Researcher: The target is AaRS-interacting multifunctional protein 3 from Brachycera flies, possibly just one domain of it. The site is a mostly helical surface with aromatic, aliphatic and charged side chains.

The target sequence is: MCDVATVQKIANCLGVNPGKVQLNEEQVVTRTSGQKKSVAGFASILESLASESKSETAQNSRASREVEAQVYQWIEFSVLYVAPGSKDKYVSKQLLADFNKLFASKSYLVGHFITLADLAVYYAIYDLVKSLSPVDKEVYLNLSRWFDHLQNRADVHQGEPLLNFTTIYLHGWATGTHI

The starting minibinder, 75 residues long, is: GRRRRRYPKLTKAQFERFIKNFREFFESLLKKGKDEDLDEFFDAFRRALRALRKYGGDPFEIIRFLTQFFLAFLS

A model of the two together, with the target as the first chain:
Amino acid sequence: MCDVATVQKIANCLGVNPGKVQLNEEQVVTRTSGQKKSVAGFASILESLASESKSETAQNSRASREVEAQVYQWIEFSVLYVAPGSKDKYVSKQLLADFNKLFASKSYLVGHFITLADLAVYYAIYDLVKSLSPVDKEVYLNLSRWFDHLQNRADVHQGEPLLNFTTIYLHGWATGTHI
Amino acid sequence: GRRRRRYPKLTKAQFERFIKNFREFFESLLKKGKDEDLDEFFDAFRRALRALRKYGGDPFEIIRFLTQFFLAFLS
């Protein structure tokens, strides 16, 4: 779910005051900051935060119009598919497989540097990745590598315990014959 | 029955909200000097995306399509 807490976590990543973040009557997240008009919608809020930020992630997210468009598309994908799909038994399996395939050839969702796209998807998929067994983390190796890479940043984990990605723990349990 | 094993299609409400949010984002990104053509652009964009949504599609391919459509207008 891309909600108030996620906006606040991403604001912390960007080193920006989240301002007043709340859900409106239509269950759409809104942000009000100082004297500015309120902004509605998760993607619009993240762009407003990035415009106020001097962080590496914000600068990367606004590096070019091409990058901005790609970042926006991934943020909307996180709202429409990743957050709700992570709670669905069958859609979550598709998400894991599709992201694992994507990260076979990419270190980040957009270009070669961390952006808001990575942050939006990271927090949207967090609970799903946390629910994975050590064996499943090994099955989805590329996704696991991407997630672990992000979580090791202090501005991303924000003091929460790191998820365990040591997959060697499970070797040696299989004893059967492979024919 | 048709098999639906990947992602569910966007609801009408999700689609309309996405179009509204995308237009607001696009307008905030661009300078205001081309306002006279924006309605026609977004009508064409809405029709293309509605066709993609109606006949189904991989959400990862939808992202690639939307990015290319958006960037074509910027060029």

Modeller: Every structure and binding effect here is computed, not measured. The starting design has no reliable placement on the target.

Researcher: The first step is R6I, in a binder loop. How does it fare?

Modeller: The calculation is indifferent, so the starting design stays. I6 rests against target Y90 and V91, but this hydrophobic contact brings no clear advantage.

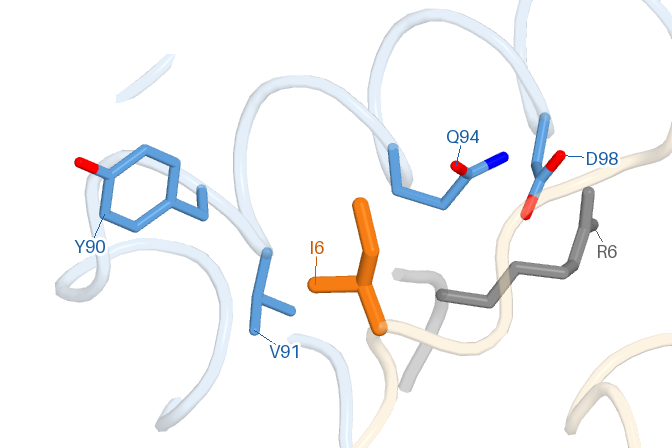
R6I, with the old side chain gray, the new one orange, and target Y90, V91, Q94 and D98 blue. These views use one predicted model apiece and draw its polar contacts as dashes; the text goes by what most predictions agree on, which may be fewer bonds.

Researcher: What about R5Q/L29R, in the loop and helix 1?

Modeller: The pair is neither favored nor disfavored, and is dropped. The binder still has no settled position, leaving no contacts to interpret.

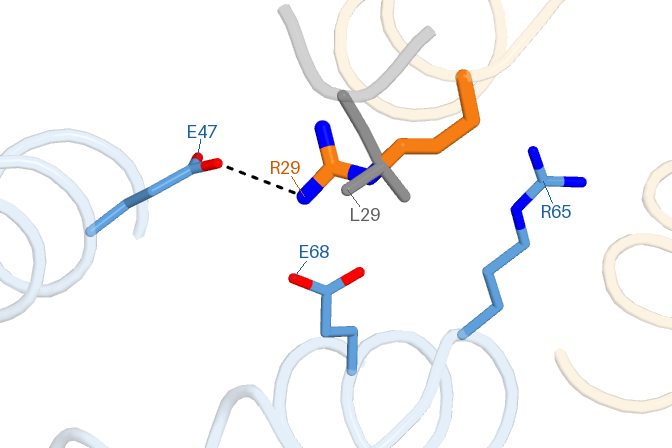
L29R with target E47, R65 and E68.

Researcher: And F25W, in helix 1?

Modeller: It comes out about level, so F25 stays. The binder's placement is uncertain with either aromatic ring.

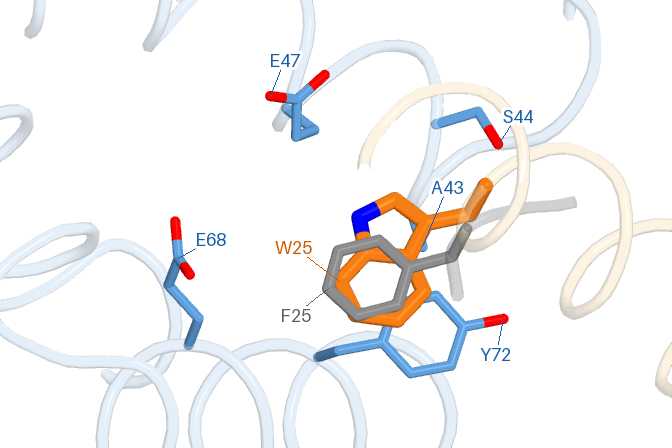
F25W with target E47, E68 and Y72.

Researcher: What happens with two loop changes, R5S/D58N?

Modeller: They are favored by the calculation, giving the best design so far. The binder now has a defined position, with S5 grazing target Q94 and N58 hydrogen-bonding to target D98. Swapping an acid for an amide plausibly removes repulsion from that aspartate, though neither change is tested alone.

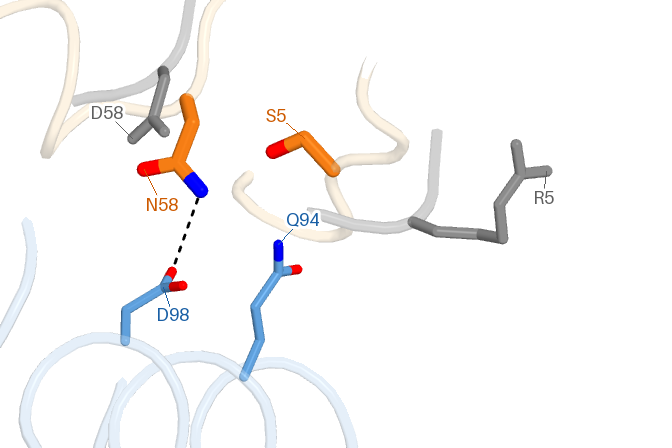
R5S/D58N with target Q94 and D98.

Researcher: From there, what does F60Y do in helix 3?

Modeller: The calculation strongly disfavors it. F60 nestles among target W74, F77, L95, D98 and F99, whereas the tyrosine variant has no dependable placement. This largely hydrophobic pocket probably accommodates a hydroxyl poorly.

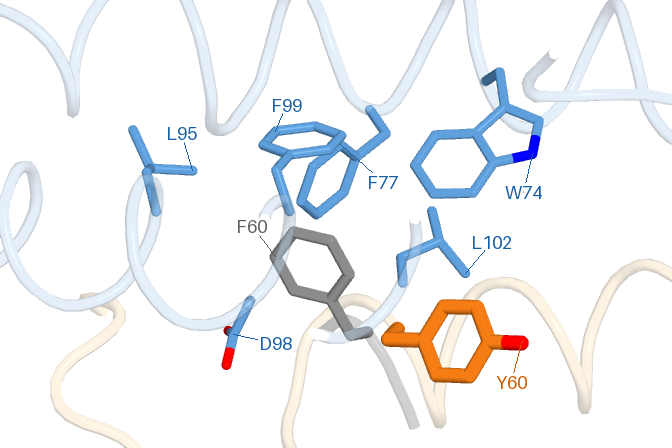
F60Y with target W74, F77, L95, D98, F99 and L102.

Researcher: How does R6I fare on this newer background?

Modeller: Again it makes little difference, and R6 stays. Both side chains lie against target Y90, and isoleucine also reaches target Q94 without evident benefit.

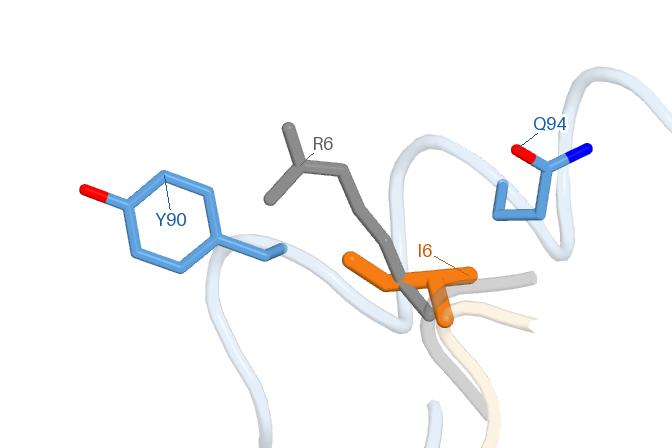
R6I with target Y90 and Q94.

Researcher: And R4F/Y7D/L29Y?

Modeller: That set is heavily disfavored, and the binder's position becomes uncertain. Beforehand, R4 only brushes target Q94, while L29 meets target R65 and E68. Loop residue Y7 lies against target V91, Q94, L95 and D98, hydrogen-bonding to D98 and the backbone of Q94 and L95. Trading its ring for an acid near D98 looks costly, but the other changes may contribute.

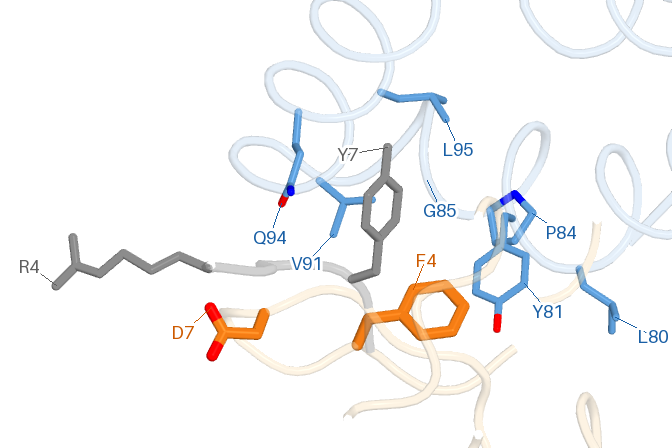
Y7D and R4F, overlaid on the earlier design's pose, with target residues including V91, Q94 and L95.

Researcher: What does F18Y do in helix 1?

Modeller: The calculation favors it, and it carries forward. Both rings contact target E76 and L80, so these contacts don't explain the gain. A hydroxyl may suit the partly polar surroundings.

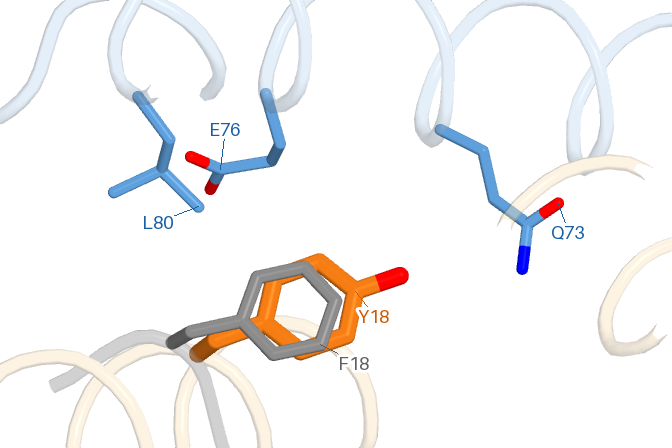
F18Y with target Q73, E76 and L80.

Researcher: How about R17K/P59I/L66M?

Modeller: This step is sharply disfavored, leaving no trustworthy placement. P59, in helix 3, sits against target F77 and Y81, while R17 and L66 make no consistent contact. Losing proline's fit or backbone constraint is a plausible cause, though it isn't isolated.

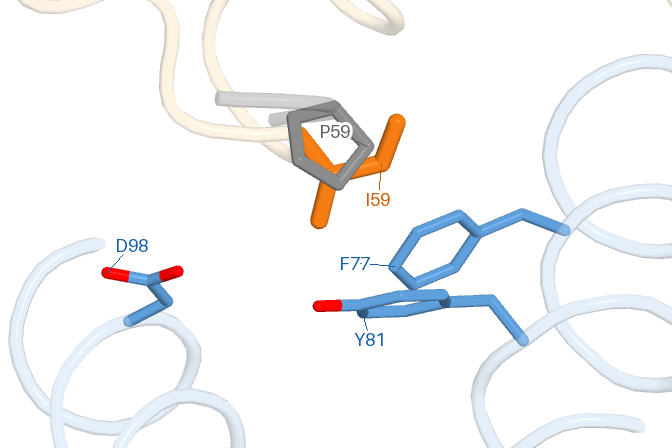
P59I with target F77, Y81 and D98.

Researcher: And L74V, near the end of helix 3?

Modeller: It is disfavored by the calculation. Leucine leans on target R65 and E66; valine instead makes a backbone hydrogen bond to R65, and binder F70 loses contact with target Q73. Leucine's longer reach may matter.

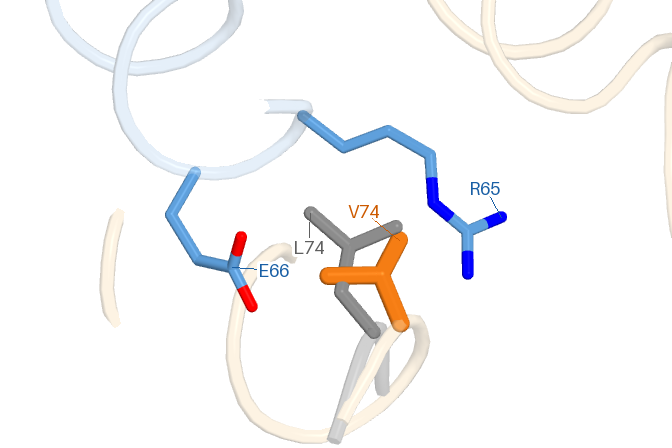
L74V with target R65 and E66.

Researcher: What comes of S28K, in helix 1?

Modeller: This change is favored and joins the best design so far. Serine has no regular partner, while lysine just reaches target E47, suggesting charge attraction. Binder F22 and L74 also gain backbone hydrogen bonds to target Y72 and R65, respectively, although binder Y7 loses its packing against target D98.

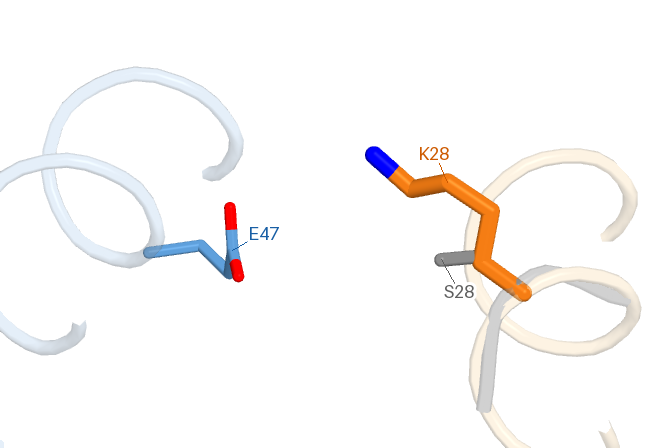
S28K with target E47.

Researcher: And S5T/L66S?

Modeller: The calculation disfavors the pair. Position 5 loses its faint contact with target Q94, while position 66 skims target Q73 either way. Binder Q14 and F70 lose contact with target L80 and Q70, respectively, so the cost may be indirect.

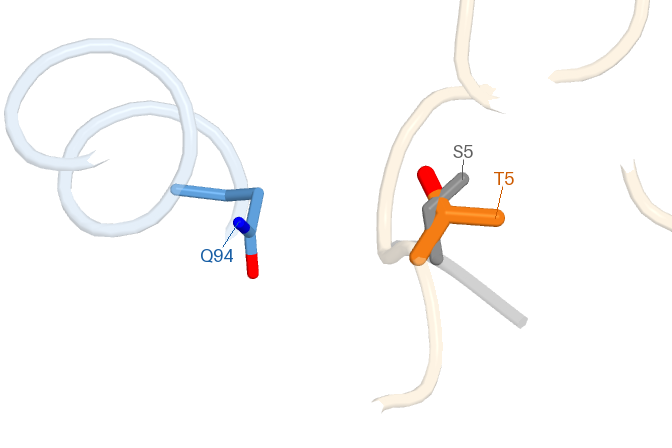
S5T with target Q94.

Researcher: What about R6V/F22L/F45L?

Modeller: The result is roughly a tie, so none is kept. V6 packs against target Q94, and L22 against target Y72, but both positions lose backbone hydrogen bonds to those partners. Position 45 stops brushing target Q73, and some packing against target L80 and Q70 disappears. The contacts don't explain why these losses are tolerated.

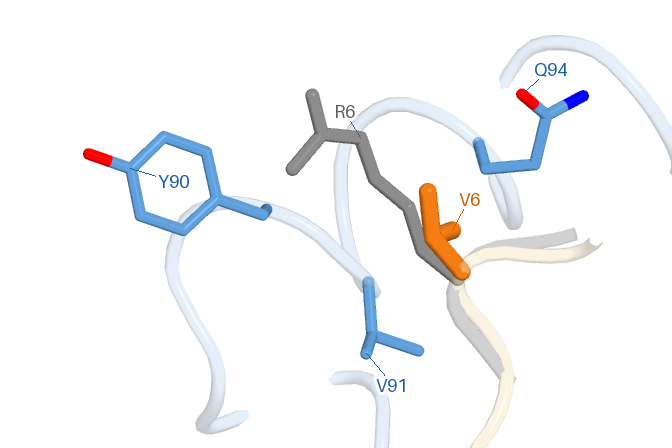
R6V with target Y90, V91 and Q94.

Researcher: How does N21R/L49F/F70I fare, with a change in each helix?

Modeller: It is favored by the calculation, and all three carry forward. R21 keeps the backbone hydrogen bond to target Y72, and position 49 still has no stable target contact. I70 retains target Q73 but gives up A69 and Q70. Elsewhere, binder R6 gains target V91 and binder F60 gains target L102, while binder Q14 loses target L80. The binder may sit differently, but no single change can take credit.

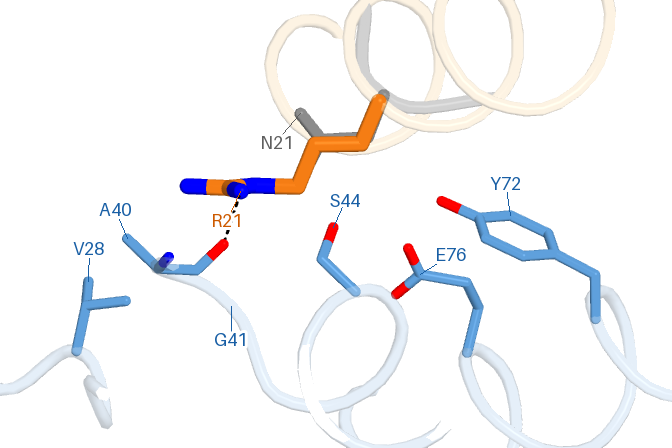
N21R with target V28, A40, G41, S44, Y72 and E76.

Researcher: And F45I, in helix 2?

Modeller: The calculation shows no real preference, so F45 stays. Neither residue consistently meets the target. A salt bridge appears between binder R21 and target E76, without a net gain.

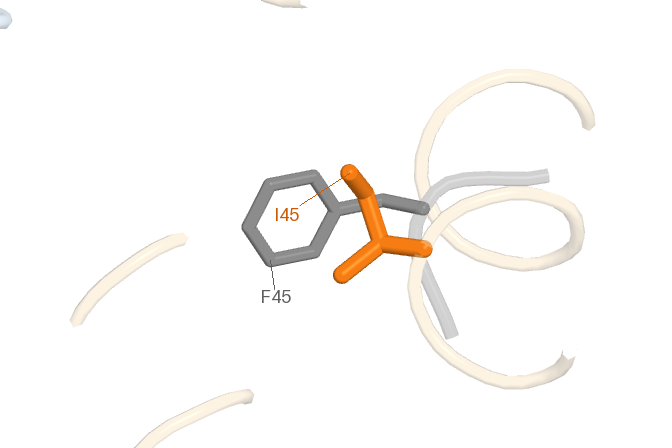
F45I, with no target residue near enough to draw.

Researcher: What does A13K do in helix 1?

Modeller: It is essentially neutral and isn't kept. Neither side chain engages the target steadily, and binder R6 loses contact with target V91 at no apparent cost.

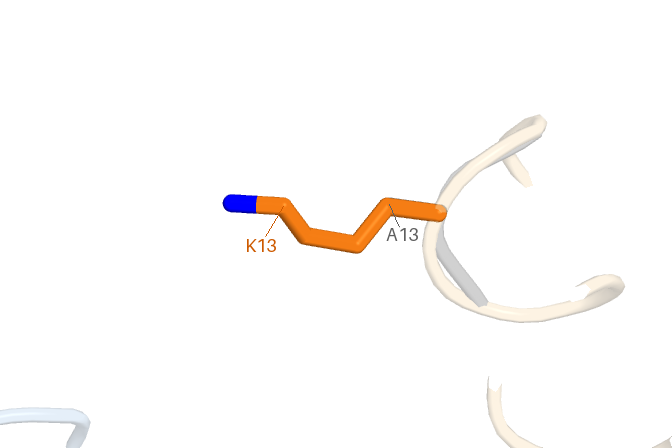
A13K, with no target residue within drawing range.

Researcher: What about R21I/K28E/N58W?

Modeller: The calculation strongly disfavors it, and the binder can no longer be placed reliably. In the best design so far, R21 has its backbone hydrogen bond to target Y72, K28 forms a salt bridge with target E47, and N58 hydrogen-bonds to target D98. Glutamate could repel E47 and tryptophan could crowd D98, but the three effects can't be separated.

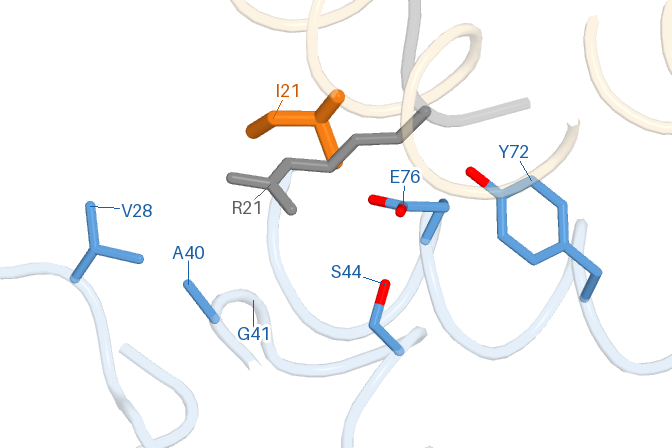
R21I with target V28, A40, G41, S44, Y72 and E76.

Researcher: And F45I/I63A/Q68N?

Modeller: That combination is disfavored. In helix 3, I63 spans target Q73, W74 and F77, whereas alanine reaches only F77. Binder F60 also loses target L102, although binder P8 gains target V91 and binder R21 forms a salt bridge with target E76. Positions 45 and 68 lack lasting target contacts, and F45I alone is neutral, so I63A is the likeliest cause.

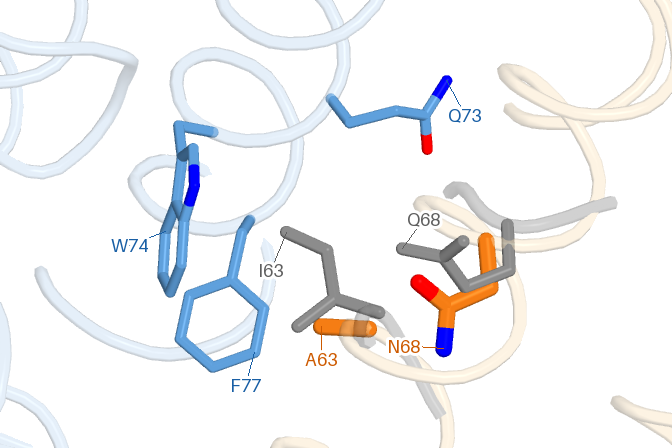
I63A and Q68N with target Q73, W74 and F77.

Researcher: Which design is best overall?

Modeller: The one carrying R5S/F18Y/N21R/S28K/L49F/D58N/F70I. It is strongly favored over the start, and its interface is predicted with confidence.

Its sequence is: GRRRSRYPKLTKAQFERYIKRFREFFEKLLKKGKDEDLDEFFDAFRRAFRALRKYGGNPFEIIRFLTQFILAFLS

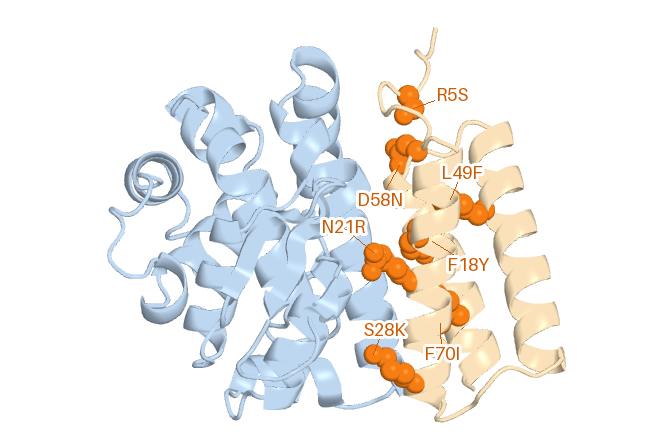
The final complex, with the target pale blue, the binder pale orange, and side chains that differ from the start as orange spheres.

Researcher: What does this target want from a binder?

Modeller: The predictions favor a hydrophobic center on helix 3. F60 fills the pocket around target W74, F77, L95 and F99, flanked by proline at 59 and a substantial aliphatic side chain at 63. Farther along, L71 and L74 reach the region around target E66. In the loop, Y7 combines aromatic packing with hydrogen bonds around target Q94, L95 and D98.

On helix 1, tyrosine is preferred to phenylalanine at 18, beside target E76 and L80. Binder F22 and F25 cover target Y72, and binder L29 meets target R65 and E68. The favored polar partners are a neutral amide at 58, facing target D98, and a positive side chain at 28, facing target E47.

The predictions argue against adding a hydroxyl at 60 or shortening 74 to valine. Less certainly, because these changes come in groups, they discourage acids at 7, 28 and 58, a bulky ring at 58, replacing P59, and trimming I63 to alanine.